# Nanobody substitutions against a Cyanophyceae acyl-CoA thioesterase

The target is an acyl-CoA thioesterase from Cyanophyceae.

Target sequence: MTHPFQVSLSIQVKTYDTDYAGVVSNLVYLRWLEDLRLALLDAYFPLQGQLAQGYTPVLRRTEIDYRRPVRLFDPVIGRMWLPKISHMKWYISAEFEVEGSLVATAEQVGAFLDLNTWKPIPVPPDFARGFSSLKSE

Starting nanobody, numbered sequentially along the chain: QVQLQESGGGLVQAGGSLRLSCAASGSGLFLTNAGWYRQAPGKLRELVAAIKFSGKTNYADSVKGRFTISRDNAKNTVYLQMNSLKAEDTAVYYCNARAIASLLPGAYWGQGTQVTVSS

The structures and binding outcomes described here are computed predictions, not measurements.

## Trial 1: T32A

T32A, in the binder's CDR1, comes out ahead of the starting design in the prediction. Thr32 rests against the target's Leu115 and Trp118, and alanine keeps these contacts. A methyl group seems sufficient for this hydrophobic spot, where threonine's hydroxyl may be a burden. This variant becomes the template, the best design so far and the base for further substitutions.

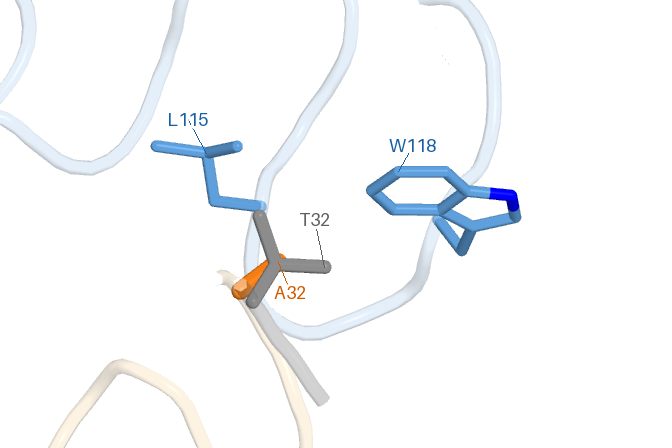
T32A beside the target's Leu115 and Trp118, with the old side chain in gray, the new one in orange and target residues in blue. These views use one predicted model apiece and draw its polar contacts as dashes; only those that persist from model to model count as bonds in the text.

## Trial 2: F30Y

With F30Y in CDR1, the prediction is level with the template. Phe30 lies against the target's Leu51, Thr56 and Leu115. Tyrosine adds a hydrogen bond to Thr56 but loses Leu115, while the binder's Asn33 gains contact with the target's Asn116. The gains and the loss may cancel, and Phe30 stays.

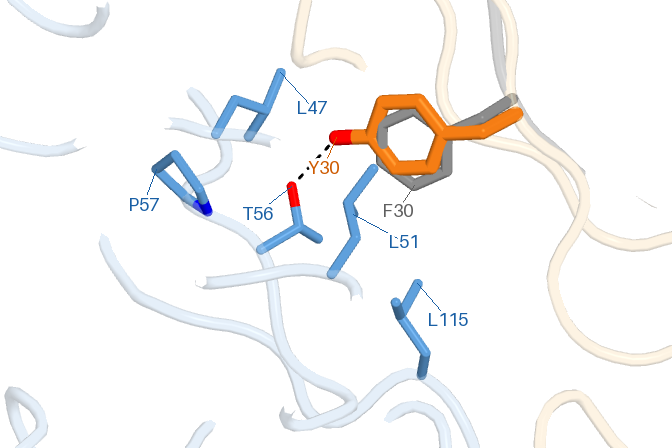
F30Y among the target's Leu47, Leu51, Thr56, Pro57 and Leu115.

## Trial 3: S54I

The CDR2 substitution S54I falls behind in the prediction. Ser54 hydrogen-bonds to the target's Asn116 through both backbone and side chain. Isoleucine keeps the backbone bond but offers the polar amide only a hydrocarbon surface, probably a poor exchange for the hydroxyl. The template keeps serine.

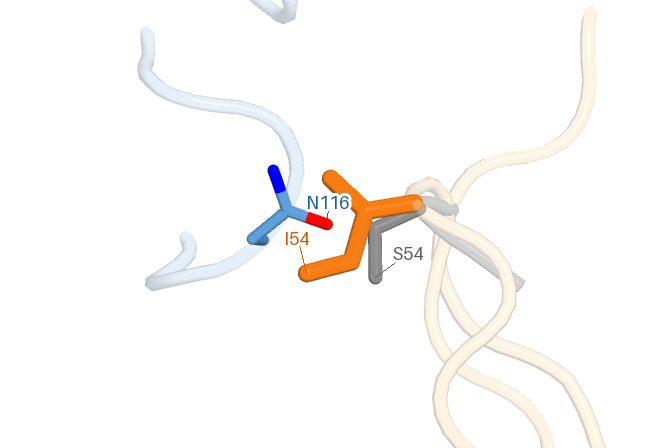
S54I next to the target's Asn116.

## Trial 4: A99G and P105A

Together, A99G and P105A in CDR3 come out behind in the prediction. Position 99 only grazes the target's Trp118 either way. Pro105 meets the target's Val58 and Trp118, whereas alanine reaches only Trp118, and the binder's Ser102 also stops nestling against the target's Glu34. Both substitutions could loosen the loop, so neither can be blamed alone, and neither is kept.

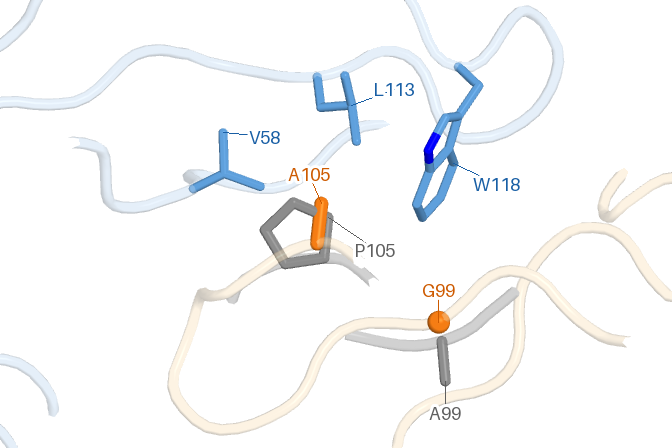
P105A and A99G with the target's Val58, Leu113 and Trp118.

## Trial 5: S54T

S54T leaves the design behind the template in the prediction. Threonine has a hydroxyl like serine, yet the hydrogen bonds to the target's Asn116 disappear, leaving only a faint contact. Threonine and isoleucine both branch at the beta carbon, which suggests that shape matters here alongside polarity. Ser54 remains.

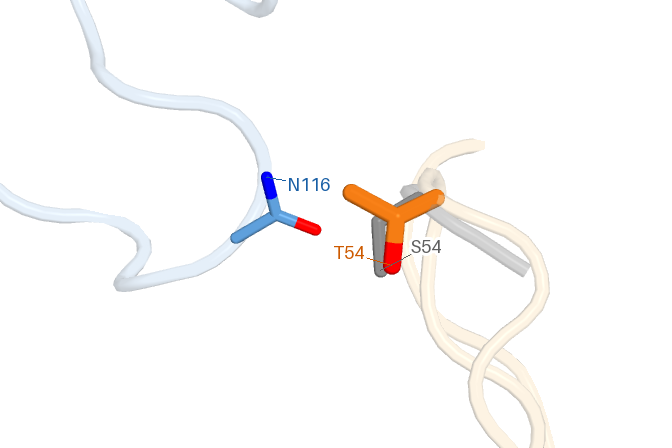
S54T beside the target's Asn116.

## Trial 6: S27L and L103F

Pairing S27L in CDR1 with L103F in CDR3 puts the design far behind in the prediction. In the template, Ser27 is just within reach of the target's Glu34, and Leu103 lies against the target's Pro57 and Val58 while bonding backbone to backbone with Leu59. The variant cannot be placed reliably, so its contacts are unknown. Either larger side chain might crowd the interface, and both are dropped.

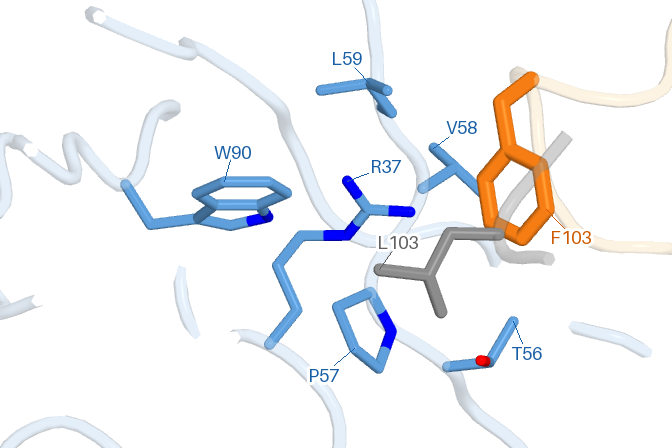
L103F, laid onto the template's pose, near the target's Arg37, Pro57, Val58 and Leu59.

## Trial 7: R98E and L103H

R98E and L103H, both in CDR3, come out about even with the template in the prediction. Glutamate lies against the target's Trp118 as arginine does, despite the reversed charge. His103 keeps the backbone bond to the target's Leu59 but trades Pro57 and Val58 for Leu38 and Arg37, hydrogen-bonding to the latter.

Elsewhere, the binder's Asn33 and Lys52 gain hydrogen bonds to the target's backbone at Leu115 and Asn116, respectively. The new contacts bring no net advantage, and the template is unchanged.

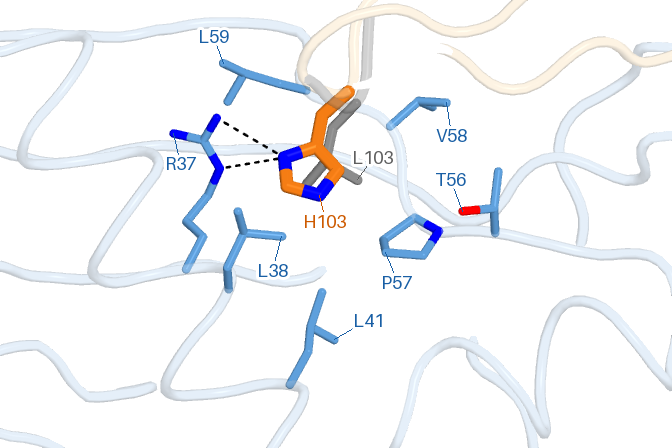
L103H with the target's Arg37, Leu38, Pro57, Val58 and Leu59.

## Trial 8: R98K and A99T

The prediction hardly moves for R98K with A99T. Lysine preserves the contact with the target's Trp118, plausibly through a hydrocarbon stem like arginine's, and Thr99 is as peripheral to that ring as alanine. The binder's Ile100 picks up the target's Leu115, but the pair is not carried forward.

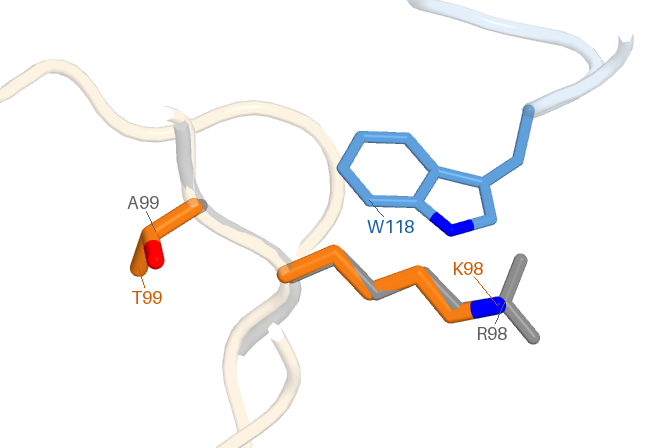
R98K and A99T beside the target's Trp118.

## Trial 9: R98I

On its own, R98I lands far behind in the prediction. Isoleucine still touches the target's Trp118, but the binder's Ala32 loses the target's Leu115, and Asn33 loses its hydrogen bond to the backbone of Asn116. A branched, nonpolar residue may disturb the neighboring CDR1 in a way that flexible arginine, lysine and glutamate do not. Arg98 stays.

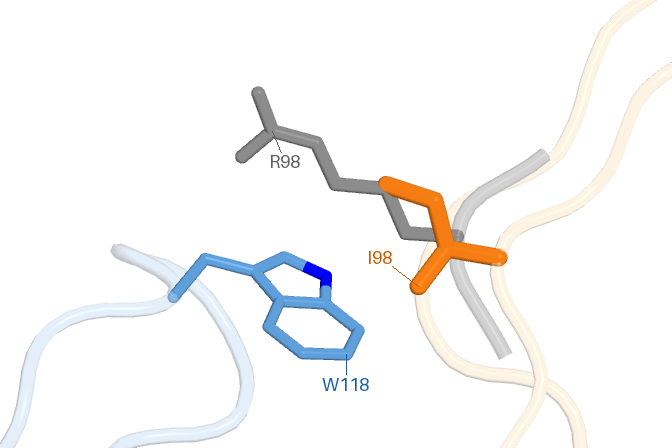
R98I against the target's Trp118.

## Trial 10: A99P

A99P comes out far behind in the prediction, with no dependable binding pose. Ala99 merely brushes the target's Trp118, so direct contacts do not explain the drop. Proline restricts the backbone and removes its amide hydrogen, which could distort CDR3. The template retains alanine.

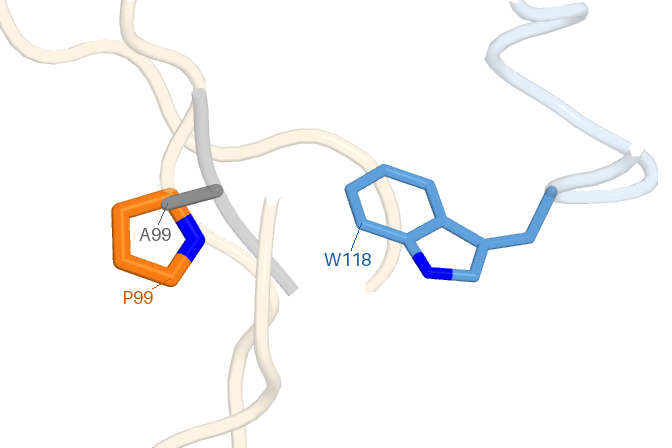
A99P, laid onto the template's pose, near the target's Trp118.

## Trial 11: G28H and I100V

Combining G28H in CDR1 with I100V in CDR3 moves the design ahead in the prediction. Gly28 has no stable contact with the target, whereas histidine reaches Leu38 on a target helix. The shorter Val100 keeps the target's Trp118 and gives up Thr56. The binder's Ser27 also gains a hydrogen bond to the target's Glu34.

A firmer hold by CDR1 on the helix is a plausible explanation, although the two substitutions are not tested separately. Both join Ala32 in the new template.

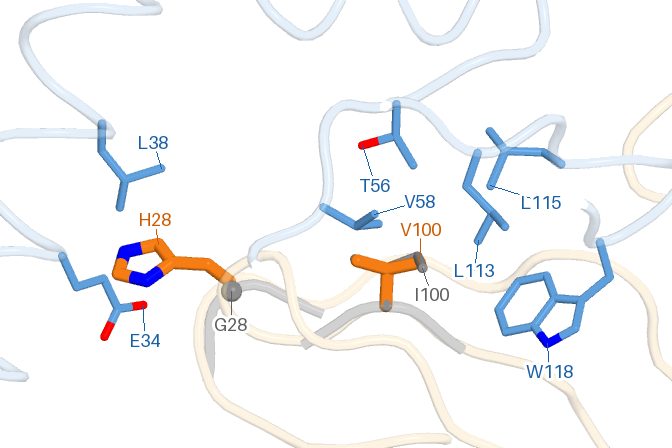
I100V and G28H with the target's Glu34, Leu38, Thr56 and Trp118.

## Trial 12: L103I

L103I trails far behind the new template in the prediction. Isoleucine keeps the target's Pro57 and the backbone bond to Leu59, loses Val58, and adds contact with Arg37, Leu59 and Trp90. The binder's Val100 reaches the target's Thr56, but Ser27 loses its hydrogen bond to Glu34.

Branching close to the backbone may shift how the binder sits. Losing Val58 is unlikely to be the whole reason, since the His103 variant also lacks that contact and holds level. Leu103 is kept.

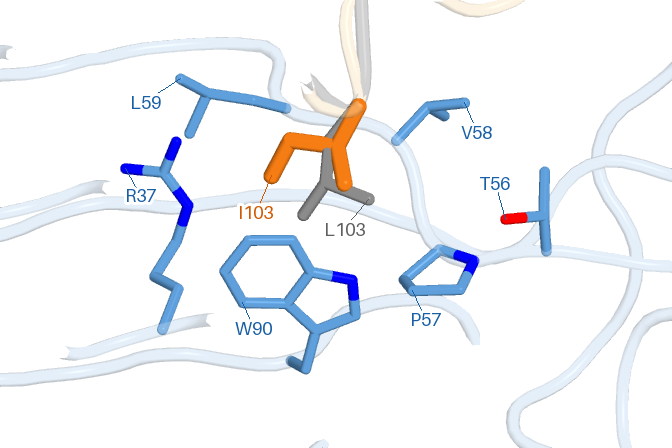
L103I among the target's Arg37, Pro57, Val58, Leu59 and Trp90.

## Trial 13: R98G

With R98G, the design comes out far behind in the prediction and has no trustworthy pose. Glycine removes the side chain that lies against the target's Trp118 and may also make the base of CDR3 too flexible. The template keeps Arg98.

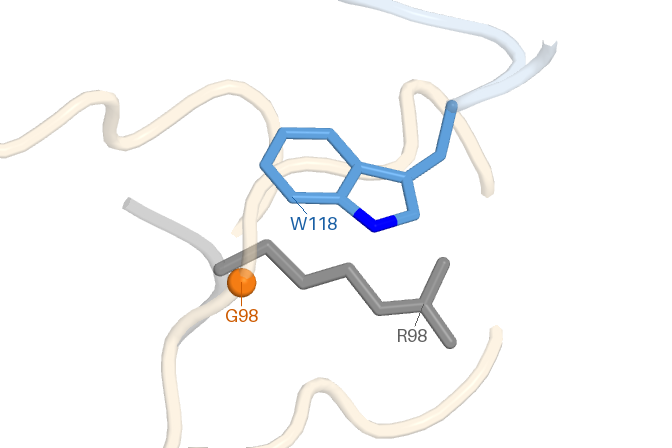
R98G, laid onto the template's pose, beside the target's Trp118.

## Trial 14: S54F

S54F drops far behind in the prediction, and the binder's placement becomes uncertain. Phenylalanine cannot reproduce serine's side-chain hydrogen bond to the target's Asn116, and its ring may be too bulky. Like the isoleucine and threonine variants, it points to a need for something small and polar. Serine stays.

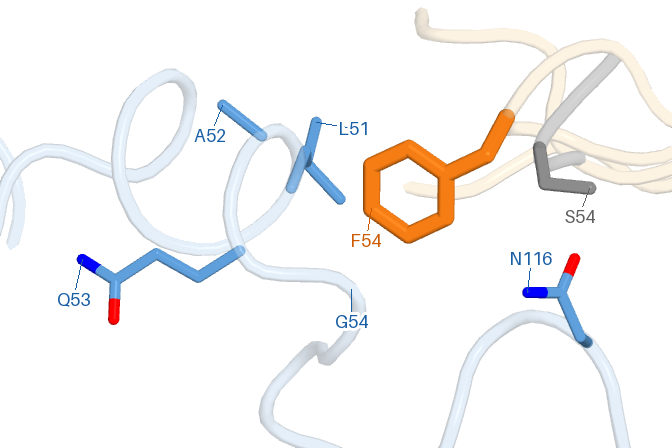
S54F, laid onto the template's pose, near the target's Leu51, Gly54 and Asn116.

## Trial 15: A32W and L103M

The combination of A32W and L103M comes out far behind in the prediction, without a reliable pose to inspect. Tryptophan may overfill the spot beside the target's Leu115 and Trp118 where alanine fits. Methionine could also sit differently from leucine against the target's Pro57 and Val58. Their effects cannot be separated, and neither is adopted.

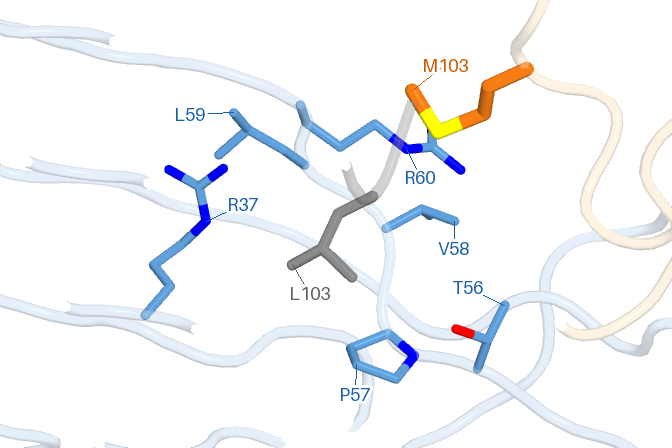
L103M, laid onto the template's pose, near the target's Arg37, Pro57, Val58 and Leu59.

## Trial 16: S27T and G106E

S27T in CDR1 with G106E in CDR3 falls far behind in the prediction, leaving the pose unresolved. In the template, Ser27 hydrogen-bonds to the target's Glu34 and Gly106 skims its Trp118. Threonine might disturb that bond, or glutamate might not suit a backbone shape that glycine allows. Both are left out.

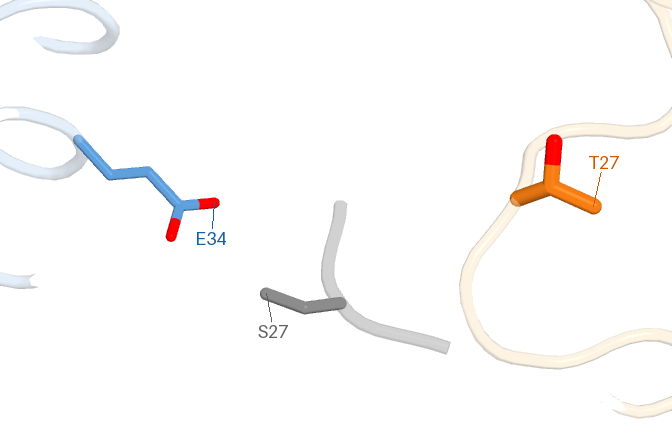
S27T, laid onto the template's pose, beside the target's Glu34.

## The resulting design

The best design is the template from trial 11, carrying G28H, T32A and I100V. It comes out far ahead of the starting nanobody in the prediction, with a confidently modelled interface.

Final sequence: QVQLQESGGGLVQAGGSLRLSCAASGSHLFLANAGWYRQAPGKLRELVAAIKFSGKTNYADSVKGRFTISRDNAKNTVYLQMNSLKAEDTAVYYCNARAVASLLPGAYWGQGTQVTVSS

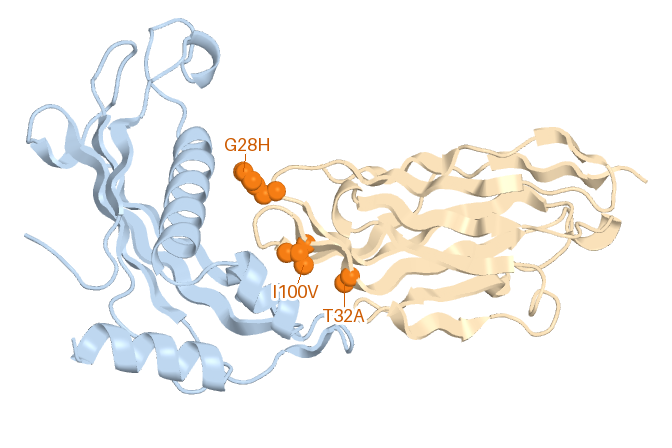
The whole final complex, with the target in pale blue, the binder in pale orange and the side chains that differ from the start as orange spheres.

## What this target wants from a binder

The predictions favor close hydrophobic cover for the target's Leu51, Leu115 and Trp118. The binder's aromatic Phe30 and Phe53 meet the leucines, a small Ala32 fits against Leu115 and Trp118, and Arg98, Val100 and Pro105 surround the tryptophan. At position 98, a flexible side chain with a charged tip appears to suit, with either sign tolerated in the pairs tried.

Along the target's strand from Pro57 to Leu59, the modelled interface relies on the binder's Leu103, Leu104 and Pro105, including a backbone hydrogen bond from position 103. Leucine is the best-supported choice there, though histidine holds level alongside R98E.

Compact polar residues supply the other anchors: the binder's Ser54 and Asn33 at the target's Asn116, and Ser27 and Ser102 at Glu34. His28 extends the interface to the target's Leu38 and is favored together with Val100.

The predictions argue against branched or bulky replacements for Ser54, isoleucine or glycine at 98, proline at 99 and isoleucine at 103. Larger residues at 27, 32 and 106, phenylalanine or methionine at 103, and A99G with P105A also warrant caution, though that evidence comes only from paired substitutions.